# A two-helix minibinder against a marine virion structural protein

The binder covered a surface made mostly of β-strands, edged by loops, on a virion structural protein from a marine metagenome. Exposed hydrophobic side chains lay there among asparagines, serines and charged groups. The target sequence may represent only one domain of the protein.

Target: MATYFKNAIVKNIGTLPVTIYTPPVGTNAIVLGLNLANLISSVVKVSVTLQDLTSASGFLIKDVMIAPNSSLRVLSAGEKLIVAAQSTLSVNSDITDSVDVVASYVELT

Starting binder: DEELEELLRELREALAQARANMEQQVAIMAERAEEKRKRGDVGALSAFAQTIQNIKMDYEEGKEFLKEMYAEMLAALQ

Computed backbone of the complex, before any changes:
């Protein structure tokens, strides 16, 4: 088994959903950290979406409020998110240029 | 034996990768916070400080996750 620890950083997410990570064919990933930072002085609502290979999708979180100038740790202590090969993890908010995303994950091949 | 040595080597490499990723994430967020500070956007600084703290907490928990995962694999060699 090969284990690779990686990160993804995406800046200035707004209302258009942005892909954070898609594990390649043959790779499953365990997301160990997912942080969403509200960079503006008003409340933003954020959503995190997981879409599988069949294009079925669901929200890990939907329209969750982040206080002004604060950040949200999406995965609480001990929580892990499994992202299967070719599944897509994406993020959006309700306000343009409002959110930075930092994700850390382990790829298992 | 060879399998034990390989698993221990893999764990050391995974822990080193986890630390390097955490340090890179912290450095990038610190640079972004400095950019906001220079532009007078002092409100965003609190979000970046919280983000850096969260990155470090996720690293500590990820480190423990890696150790537990490899401990289970080592036990299976018994």
């Amino acid at each position: 088994m090969a284990t690779y620890f990686k990160n993804a950083i995406v800046k200035n997410i707004g209302t258009l959903p942005v892909t954070i990570y898609t594990p390649p064919v043959g790779t499953n990933a365990i997301v160990l950290g997912l942080n969403l930072a509200n960079l503006i002085s008003s409340v933003v609502k954020v959503s995190v979406t997981l879409q599988d290979l069949t294009s079925a999708s669901g929200f890990l979180i939907k329209d969750v409020m982040i206080a002004p100038n604060s950040s949200l740790r999406v995965l609480s202590a001990g929580e892990k998110l499994i992202v299967a090969a070719q599944s897509t993890l994406s993020v959006n908010s309700d306000i343009t240029d409002s959110v930075d995303v930092v994700a850390s994950y382990v790829e298992l091949t | 034996d060879e399998e034990l040595e390989e698993l221990l080597r893999e764990l050391r490499e995974a822990l080193a990768q986890a630390r390097a990723n955490m340090e890179q994430q912290v450095a990038i967020m610190a640079e972004r916070a400095e950019e906001k500070r220079k532009r007078g956007d002092v409100g965003a600084l609190s979000a970046f400080a919280q983000t850096i703290q969260n990155i470090k907490m996720d690293y500590e928990e990820g480190k423990e996750f890696l150790k537990e995962m490899y401990a289970e694999m080592l036990a299976a060699l018994q």

In the 78-residue starting design, helix 1 ran past target Phe5, Asn7, Ile9 and Lys11. Helix 2 ran from target Asn69 and Leu39, across Asn35 and Arg73, toward the target's amino terminus. All structures and binding outcomes here are computed predictions, with no measurements behind them.

Each candidate carried one binder mutation and was compared with the template, meaning the best design up to that point.

## Ala47 to Asn

Ala47 to Asn was assessed on the starting design, and the predicted effect was strongly detrimental. In helix 2, the alanine had rested against target Asn69 and Ser70, with a backbone-to-backbone hydrogen bond to Asn69. Asparagine found hydrogen bonds to target Ser71 and the Asn38 backbone, but lost the original bond and the Ser70 contact. The larger side chain probably disturbed a close approach between the chains, and it was not kept.

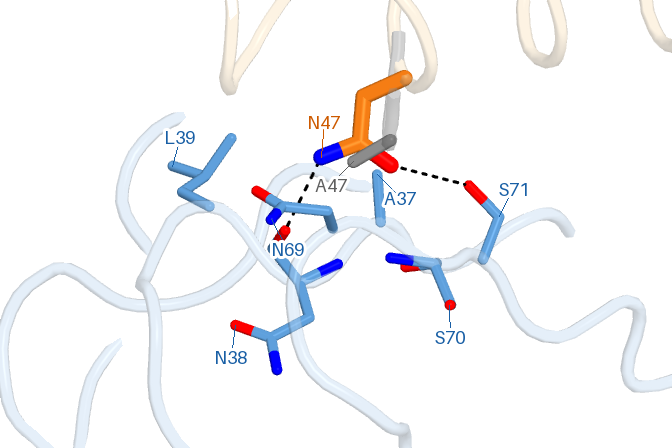
Binder Ala47 to Asn near target Asn38, Asn69, Ser70 and Ser71, with the old side chain gray, the new one orange and target residues blue. In every panel, a dashed line is a polar contact in that particular model; only those that persist from model to model count as bonds in the text.

## Gln25 to Trp

With Gln25 to Trp on the binder, predicted affinity fell below the template's. The helix 1 glutamine had touched target Asn7 and Val102 and hydrogen-bonded to the Ala103 backbone. Tryptophan lay against target Asn7 and Ile9 instead, while binder Ile28 lost its own contact with Ile9. A bulky, rigid ring may have been hard to accommodate here, and the template kept its glutamine.

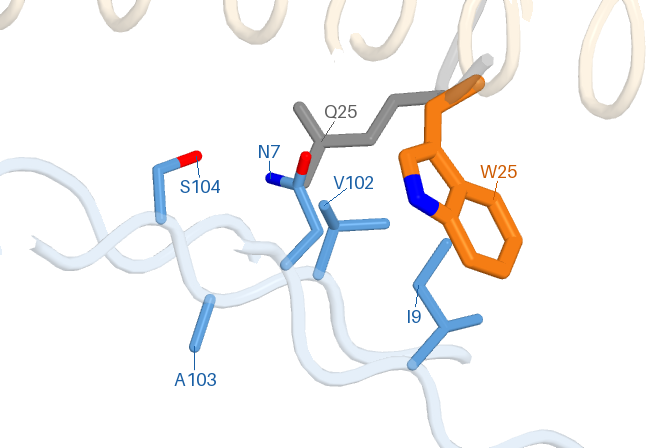
Binder Gln25 to Trp beside target Asn7, Ile9, Val102 and Ala103.

## Thr51 to Ser

A binder carrying Thr51 to Ser was expected to track the template closely. At this helix 2 position, serine preserved the hydrogen bond to target Asn35 and the backbone bond to target Ser71, giving up only the packing against Asn35. Threonine's extra methyl group therefore seemed to contribute little. The mutation was not adopted.

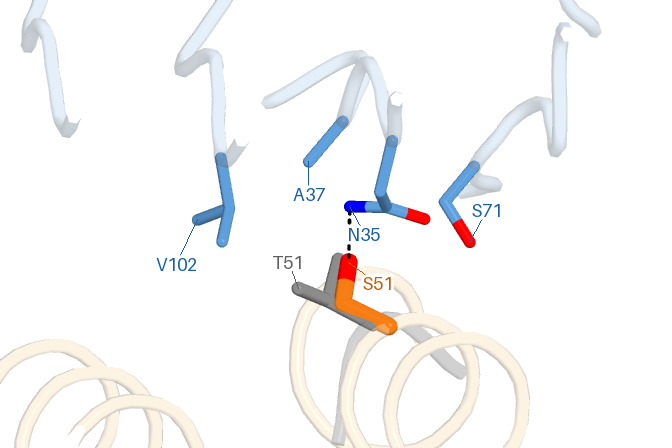
Binder Thr51 to Ser with target Asn35, Ala37 and Ser71.

## Leu66 to Met

The computed verdict on Leu66 to Met was that it was inconsequential. Both side chains reached from helix 2 to target Phe5, and no other contact changed. The aromatic ring apparently accepted either of these similarly sized hydrophobic partners. Leucine stayed.

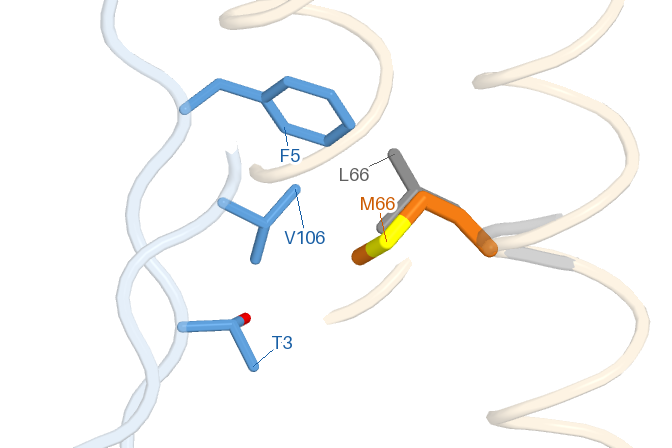
Binder Leu66 to Met near target Thr3, Phe5 and Val106.

## Phe48 to Met

Phe48 to Met lowered modelled affinity relative to the template and was discarded. This helix 2 residue met target Leu39 before and after, so its own contacts did not explain the drop. A broad ring may have covered the leucine better than a flexible chain. Hydrogen bonds around target Ser71 also rearranged, with the one from binder Asn54 disappearing.

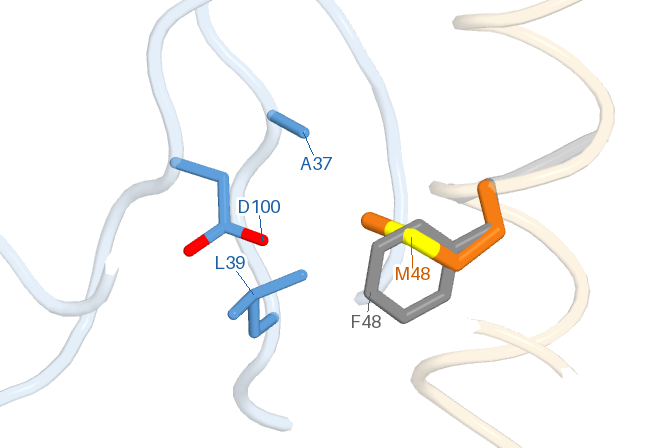
Binder Phe48 to Met beside target Ala37, Leu39 and Asp100.

## Ala47 to Met

With Ala47 to Met included, the binder was predicted to fall far short of the template. Methionine retained alanine's contacts, including the backbone bond to target Asn69, and added others with target Ala37 and Ser71. On helix 1, however, binder Gln24 lost its bond to target Asn7, and Gln25 came off target Val102. The extra bulk plausibly shifted how the whole binder sat, and alanine remained.

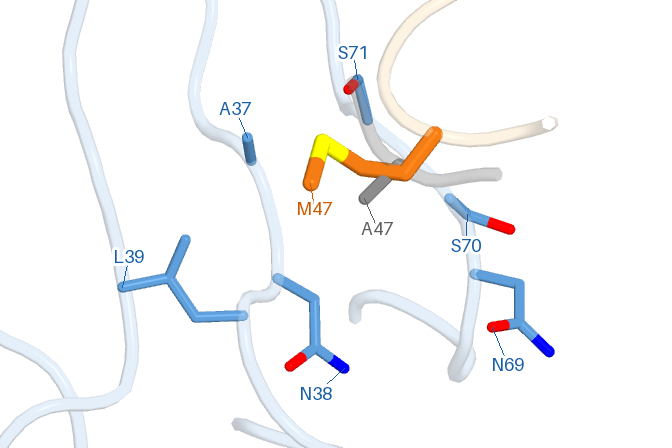
Binder Ala47 to Met among target Ala37, Asn69, Ser70 and Ser71.

## Met69 to Arg

Met69 to Arg was evaluated, and its predicted effect was negligible. The methionine, late in helix 2, had only grazed target Thr3. Arginine reached target Leu108, while binder Tyr70 lost its hydrogen bond to target Thr3. Either these changes offset each other or this edge of the interface mattered little. The template did not change.

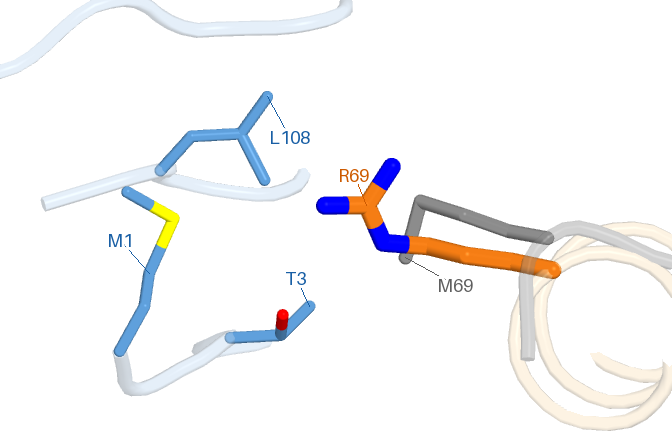
Binder Met69 to Arg near target Met1, Thr3 and Leu108.

## Arg32 to Leu

In the Arg32 to Leu candidate, computed affinity dropped far below the template's. The helix 1 arginine had lain along target Lys11 and formed a salt bridge with target Asp100. Leucine removed the positive charge close to Lys11, but it scarcely reached that residue and could not pair with the aspartate. The salt bridge and packing apparently outweighed any repulsion, and arginine was retained.

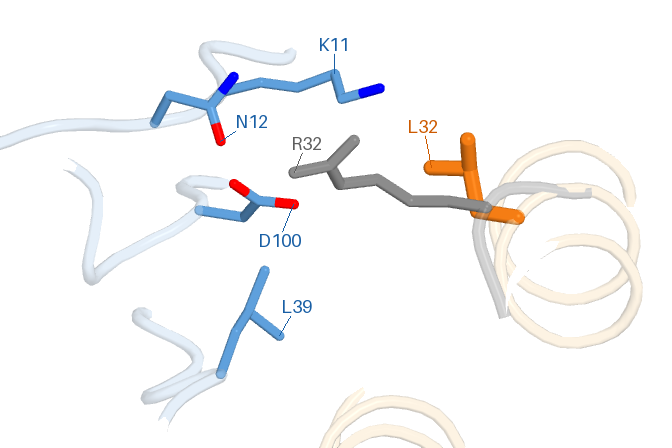
Binder Arg32 to Leu with target Lys11, Asn12 and Asp100.

## Met29 to Ile

A binder containing Met29 to Ile was expected to underperform the template. From helix 1, methionine had spanned target Ile9 and Val102, whereas the shorter, β-branched isoleucine reached only Val102. Poorer coverage of this hydrophobic pair was a likely cause, although hydrogen bonds around target Ser71 shifted too. The mutation was dropped.

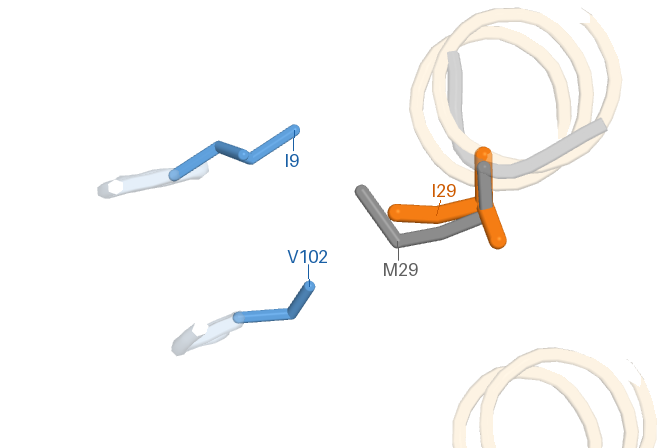
Binder Met29 to Ile beside target Ile9 and Val102.

## Asn21 to Ser

The computed verdict on Asn21 to Ser was that it was beneficial. The helix 1 asparagine had touched target Phe5 and Lys6 and hydrogen-bonded to the Phe5 backbone. Serine stayed against Phe5 and bonded to target Asn7 instead, while binder Thr51 lost its backbone bond to target Ser71.

Asparagine itself had made the same switch of bonding partner in some poorer candidates, so the advantage may have come from how the smaller side chain fitted. This candidate became the template, and Ser21 was carried forward.

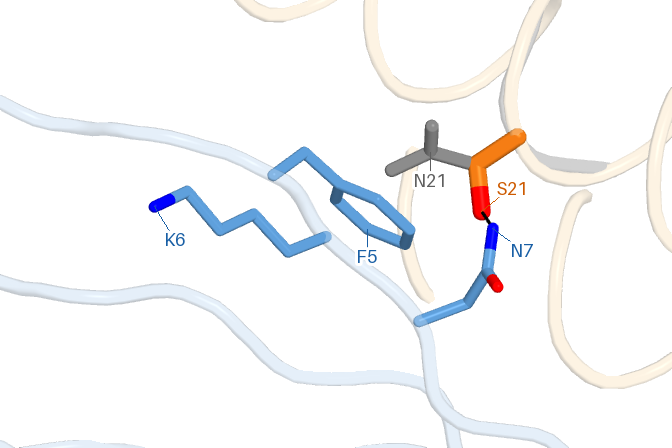
Binder Asn21 to Ser alongside target Phe5, Lys6 and Asn7.

## Ala47 to Leu

Ala47 to Leu sharply reduced predicted affinity relative to the new template and was rejected. Leucine added packing against target Ala37, Leu39 and Ser71, but the backbone bond to Asn69 was gone. As with methionine here, binder Gln24 and Gln25 lost contacts on the other helix. More local contact again seemed to come at the expense of the overall fit.

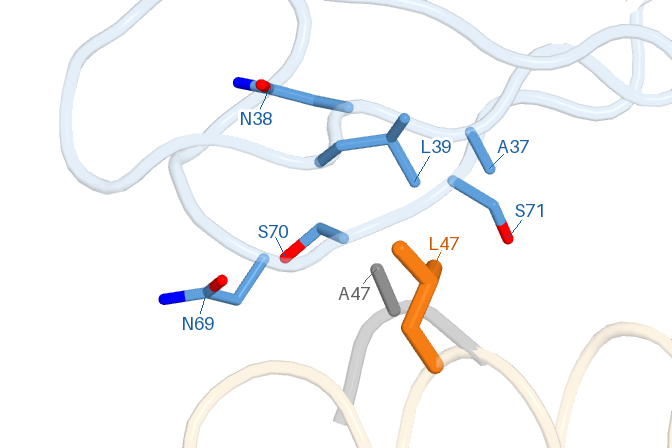
Binder Ala47 to Leu among target Ala37, Leu39, Asn69, Ser70 and Ser71.

## Asp58 to Ser

With Asp58 to Ser in place, the binder was predicted to trail the template by a wide margin. Midway along helix 2, aspartate had sat over target Gly33 and formed a salt bridge with target Arg73. The short, neutral serine made only glancing contact with this area. Losing both the charge pair and the packing probably accounted for the result, and aspartate stayed.

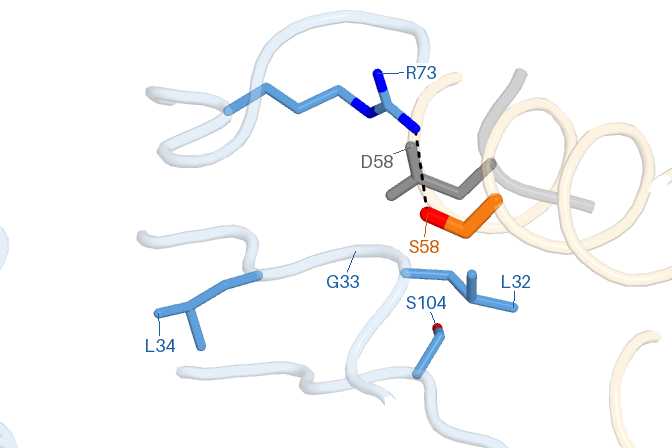
Binder Asp58 to Ser near target Leu32, Gly33, Arg73 and Ser104.

## Arg32 to Met

Arg32 to Met was assessed and predicted to be highly detrimental. In this template, arginine had packed against target Lys11 and Asp100, hydrogen-bonded to Asn12 and made its salt bridge with Asp100. Methionine preserved only the Lys11 contact. Together with the leucine candidate, this suggested that hydrophobic reach could not replace the charged tip. The template kept arginine.

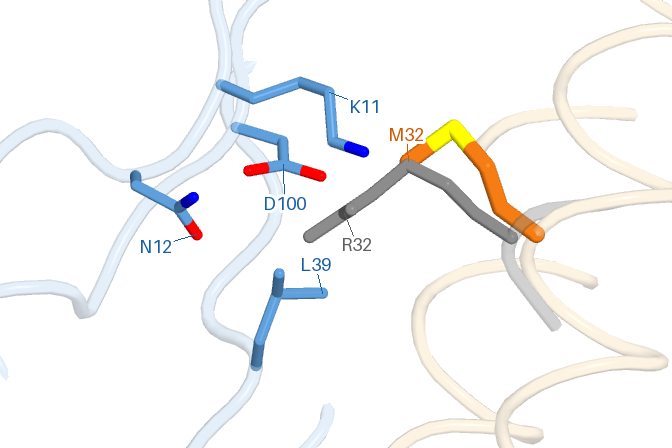
Binder Arg32 to Met beside target Lys11, Asn12 and Asp100.

## Ala14 to Val

With Ala14 to Val on the binder, modelled affinity rose above the template's. The helix 1 alanine had hardly reached target Thr3, and valine's added methyl groups settled against it, plausibly filling a gap at the rim. Elsewhere, binder Asp58 gained packing against target Arg73, while some packing at target Leu39, Asp100 and Leu108 was lost. This candidate, carrying Val14 and Ser21, became the template.

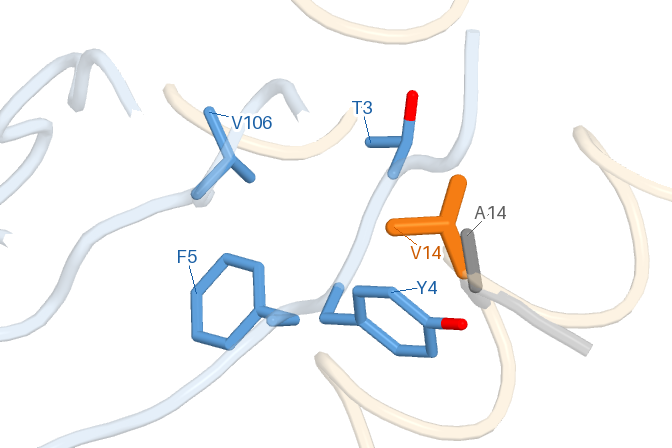
Binder Ala14 to Val with target Thr3, Tyr4 and Phe5.

## Gln25 to Met

A binder that included Gln25 to Met was expected to keep pace with the template. Methionine still lay against target Asn7 and Val102, but lacked glutamine's hydrogen bonds to target Ser104 and the Ala103 backbone. Those bonds thus appeared replaceable, which pointed to bulk or the missing Val102 contact as the earlier problem with tryptophan. With no predicted gain, glutamine remained.

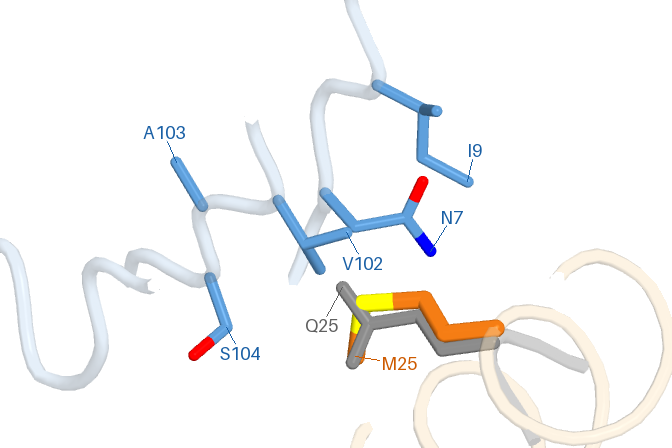
Binder Gln25 to Met near target Asn7, Val102, Ala103 and Ser104.

## Gln17 to Ser

Gln17 to Ser was evaluated, and the prediction was unfavorable. Both helix 1 residues hydrogen-bonded to the backbone of target Phe5. Binder Asp58 lost its packing against target Arg73, but that had also happened without penalty in the preceding candidate. The contacts left this result unexplained, and the mutation was not kept.

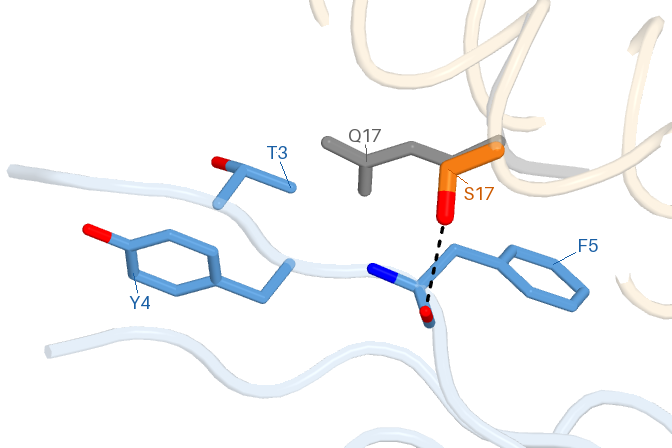
Binder Gln17 to Ser alongside target Thr3, Tyr4 and Phe5.

## Asp58 to Arg

Asp58 to Arg left predicted affinity far lower than the template's. Arginine still covered target Gly33 and found a hydrogen bond to the target Leu75 backbone, but it replaced the salt bridge to target Arg73 with a nearby like charge. Binder Met57 and Glu61 also lost contacts with target Arg73 and Gly78, respectively. The charge reversal was the likeliest cause, and the candidate was set aside.

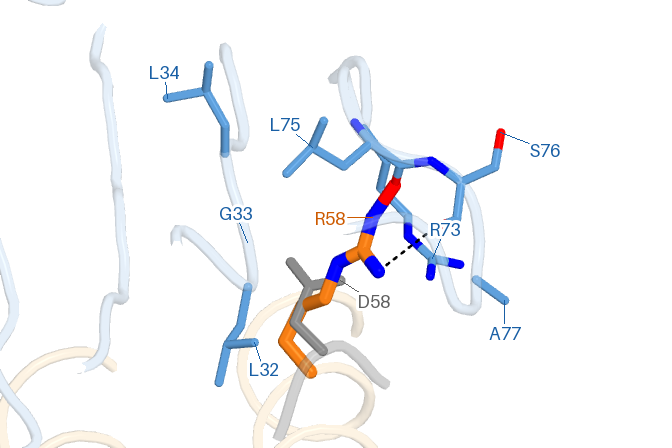
Binder Asp58 to Arg among target Gly33, Arg73, Leu75 and Ala77.

## Asp58 to Glu

With Asp58 to Glu included, the binder was predicted to perform about as well as the template. Glutamate preserved the contact with target Gly33 and the salt bridge to target Arg73, although binder Glu61 lost its bond to the target Gly78 backbone. Alongside the serine and arginine results, this implied that negative charge mattered more than exact length. Aspartate was retained.

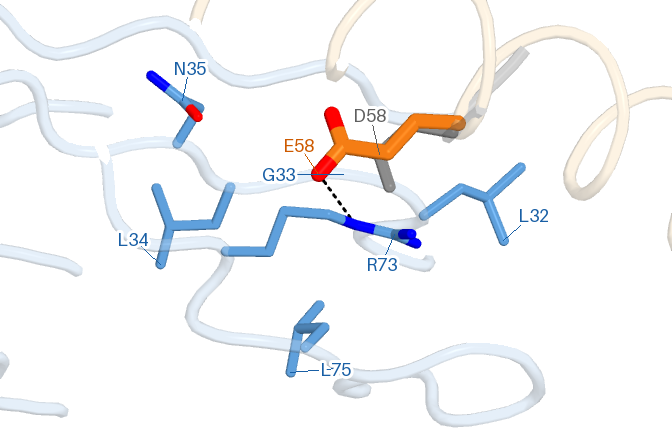
Binder Asp58 to Glu beside target Gly33, Asn35, Arg73 and Leu75.

## The design with Ala14 to Val and Asn21 to Ser

The best design differed from the start by Ala14 to Val and Asn21 to Ser, both in helix 1 and both facing the target's amino-terminal strand. It was predicted to bind far better than the starting design, and its interface was modelled with confidence.

Final binder: DEELEELLRELREVLAQARASMEQQVAIMAERAEEKRKRGDVGALSAFAQTIQNIKMDYEEGKEFLKEMYAEMLAALQ

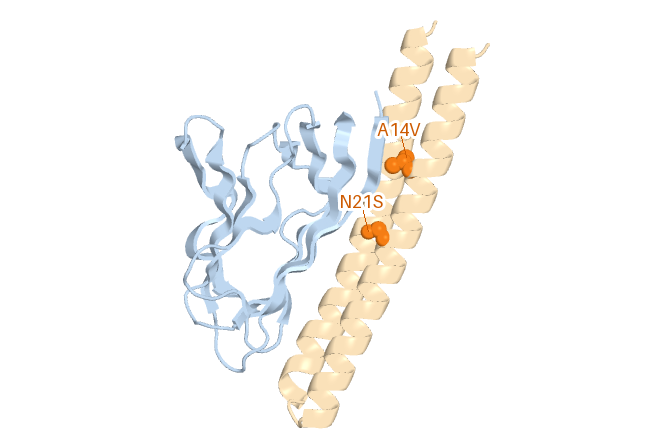
The whole final complex, with the target pale blue, the binder pale orange and the side chains of binder Val14 and Ser21 as orange spheres.

## What the predictions favored on this surface

The predictions depended most on charge pairing and one close approach. They favored arginine at binder position 32, opposite target Asp100, and either aspartate or glutamate at position 58, opposite target Arg73. At position 47, against target Asn69 and Ser70, they strongly preferred alanine to every larger residue tried, polar or hydrophobic.

Along helix 1, they favored valine at 14 against target Thr3, glutamine over serine at 17, and a small serine at 21 beside target Phe5 and Asn7. Position 25 accepted a flexible glutamine or methionine reaching target Val102, and methionine at 29 suited the target's Ile9 and Val102 together. On helix 2, phenylalanine was preferred at 48 against target Leu39, while serine at 51, methionine at 66 and arginine at 69 were each tolerated without benefit.

The predictions argued against tryptophan at binder position 25, isoleucine at 29 and methionine at 48. They argued most strongly against a hydrophobic replacement at 32, removing or reversing the charge at 58, and enlarging residue 47, even when the larger side chain made new contacts.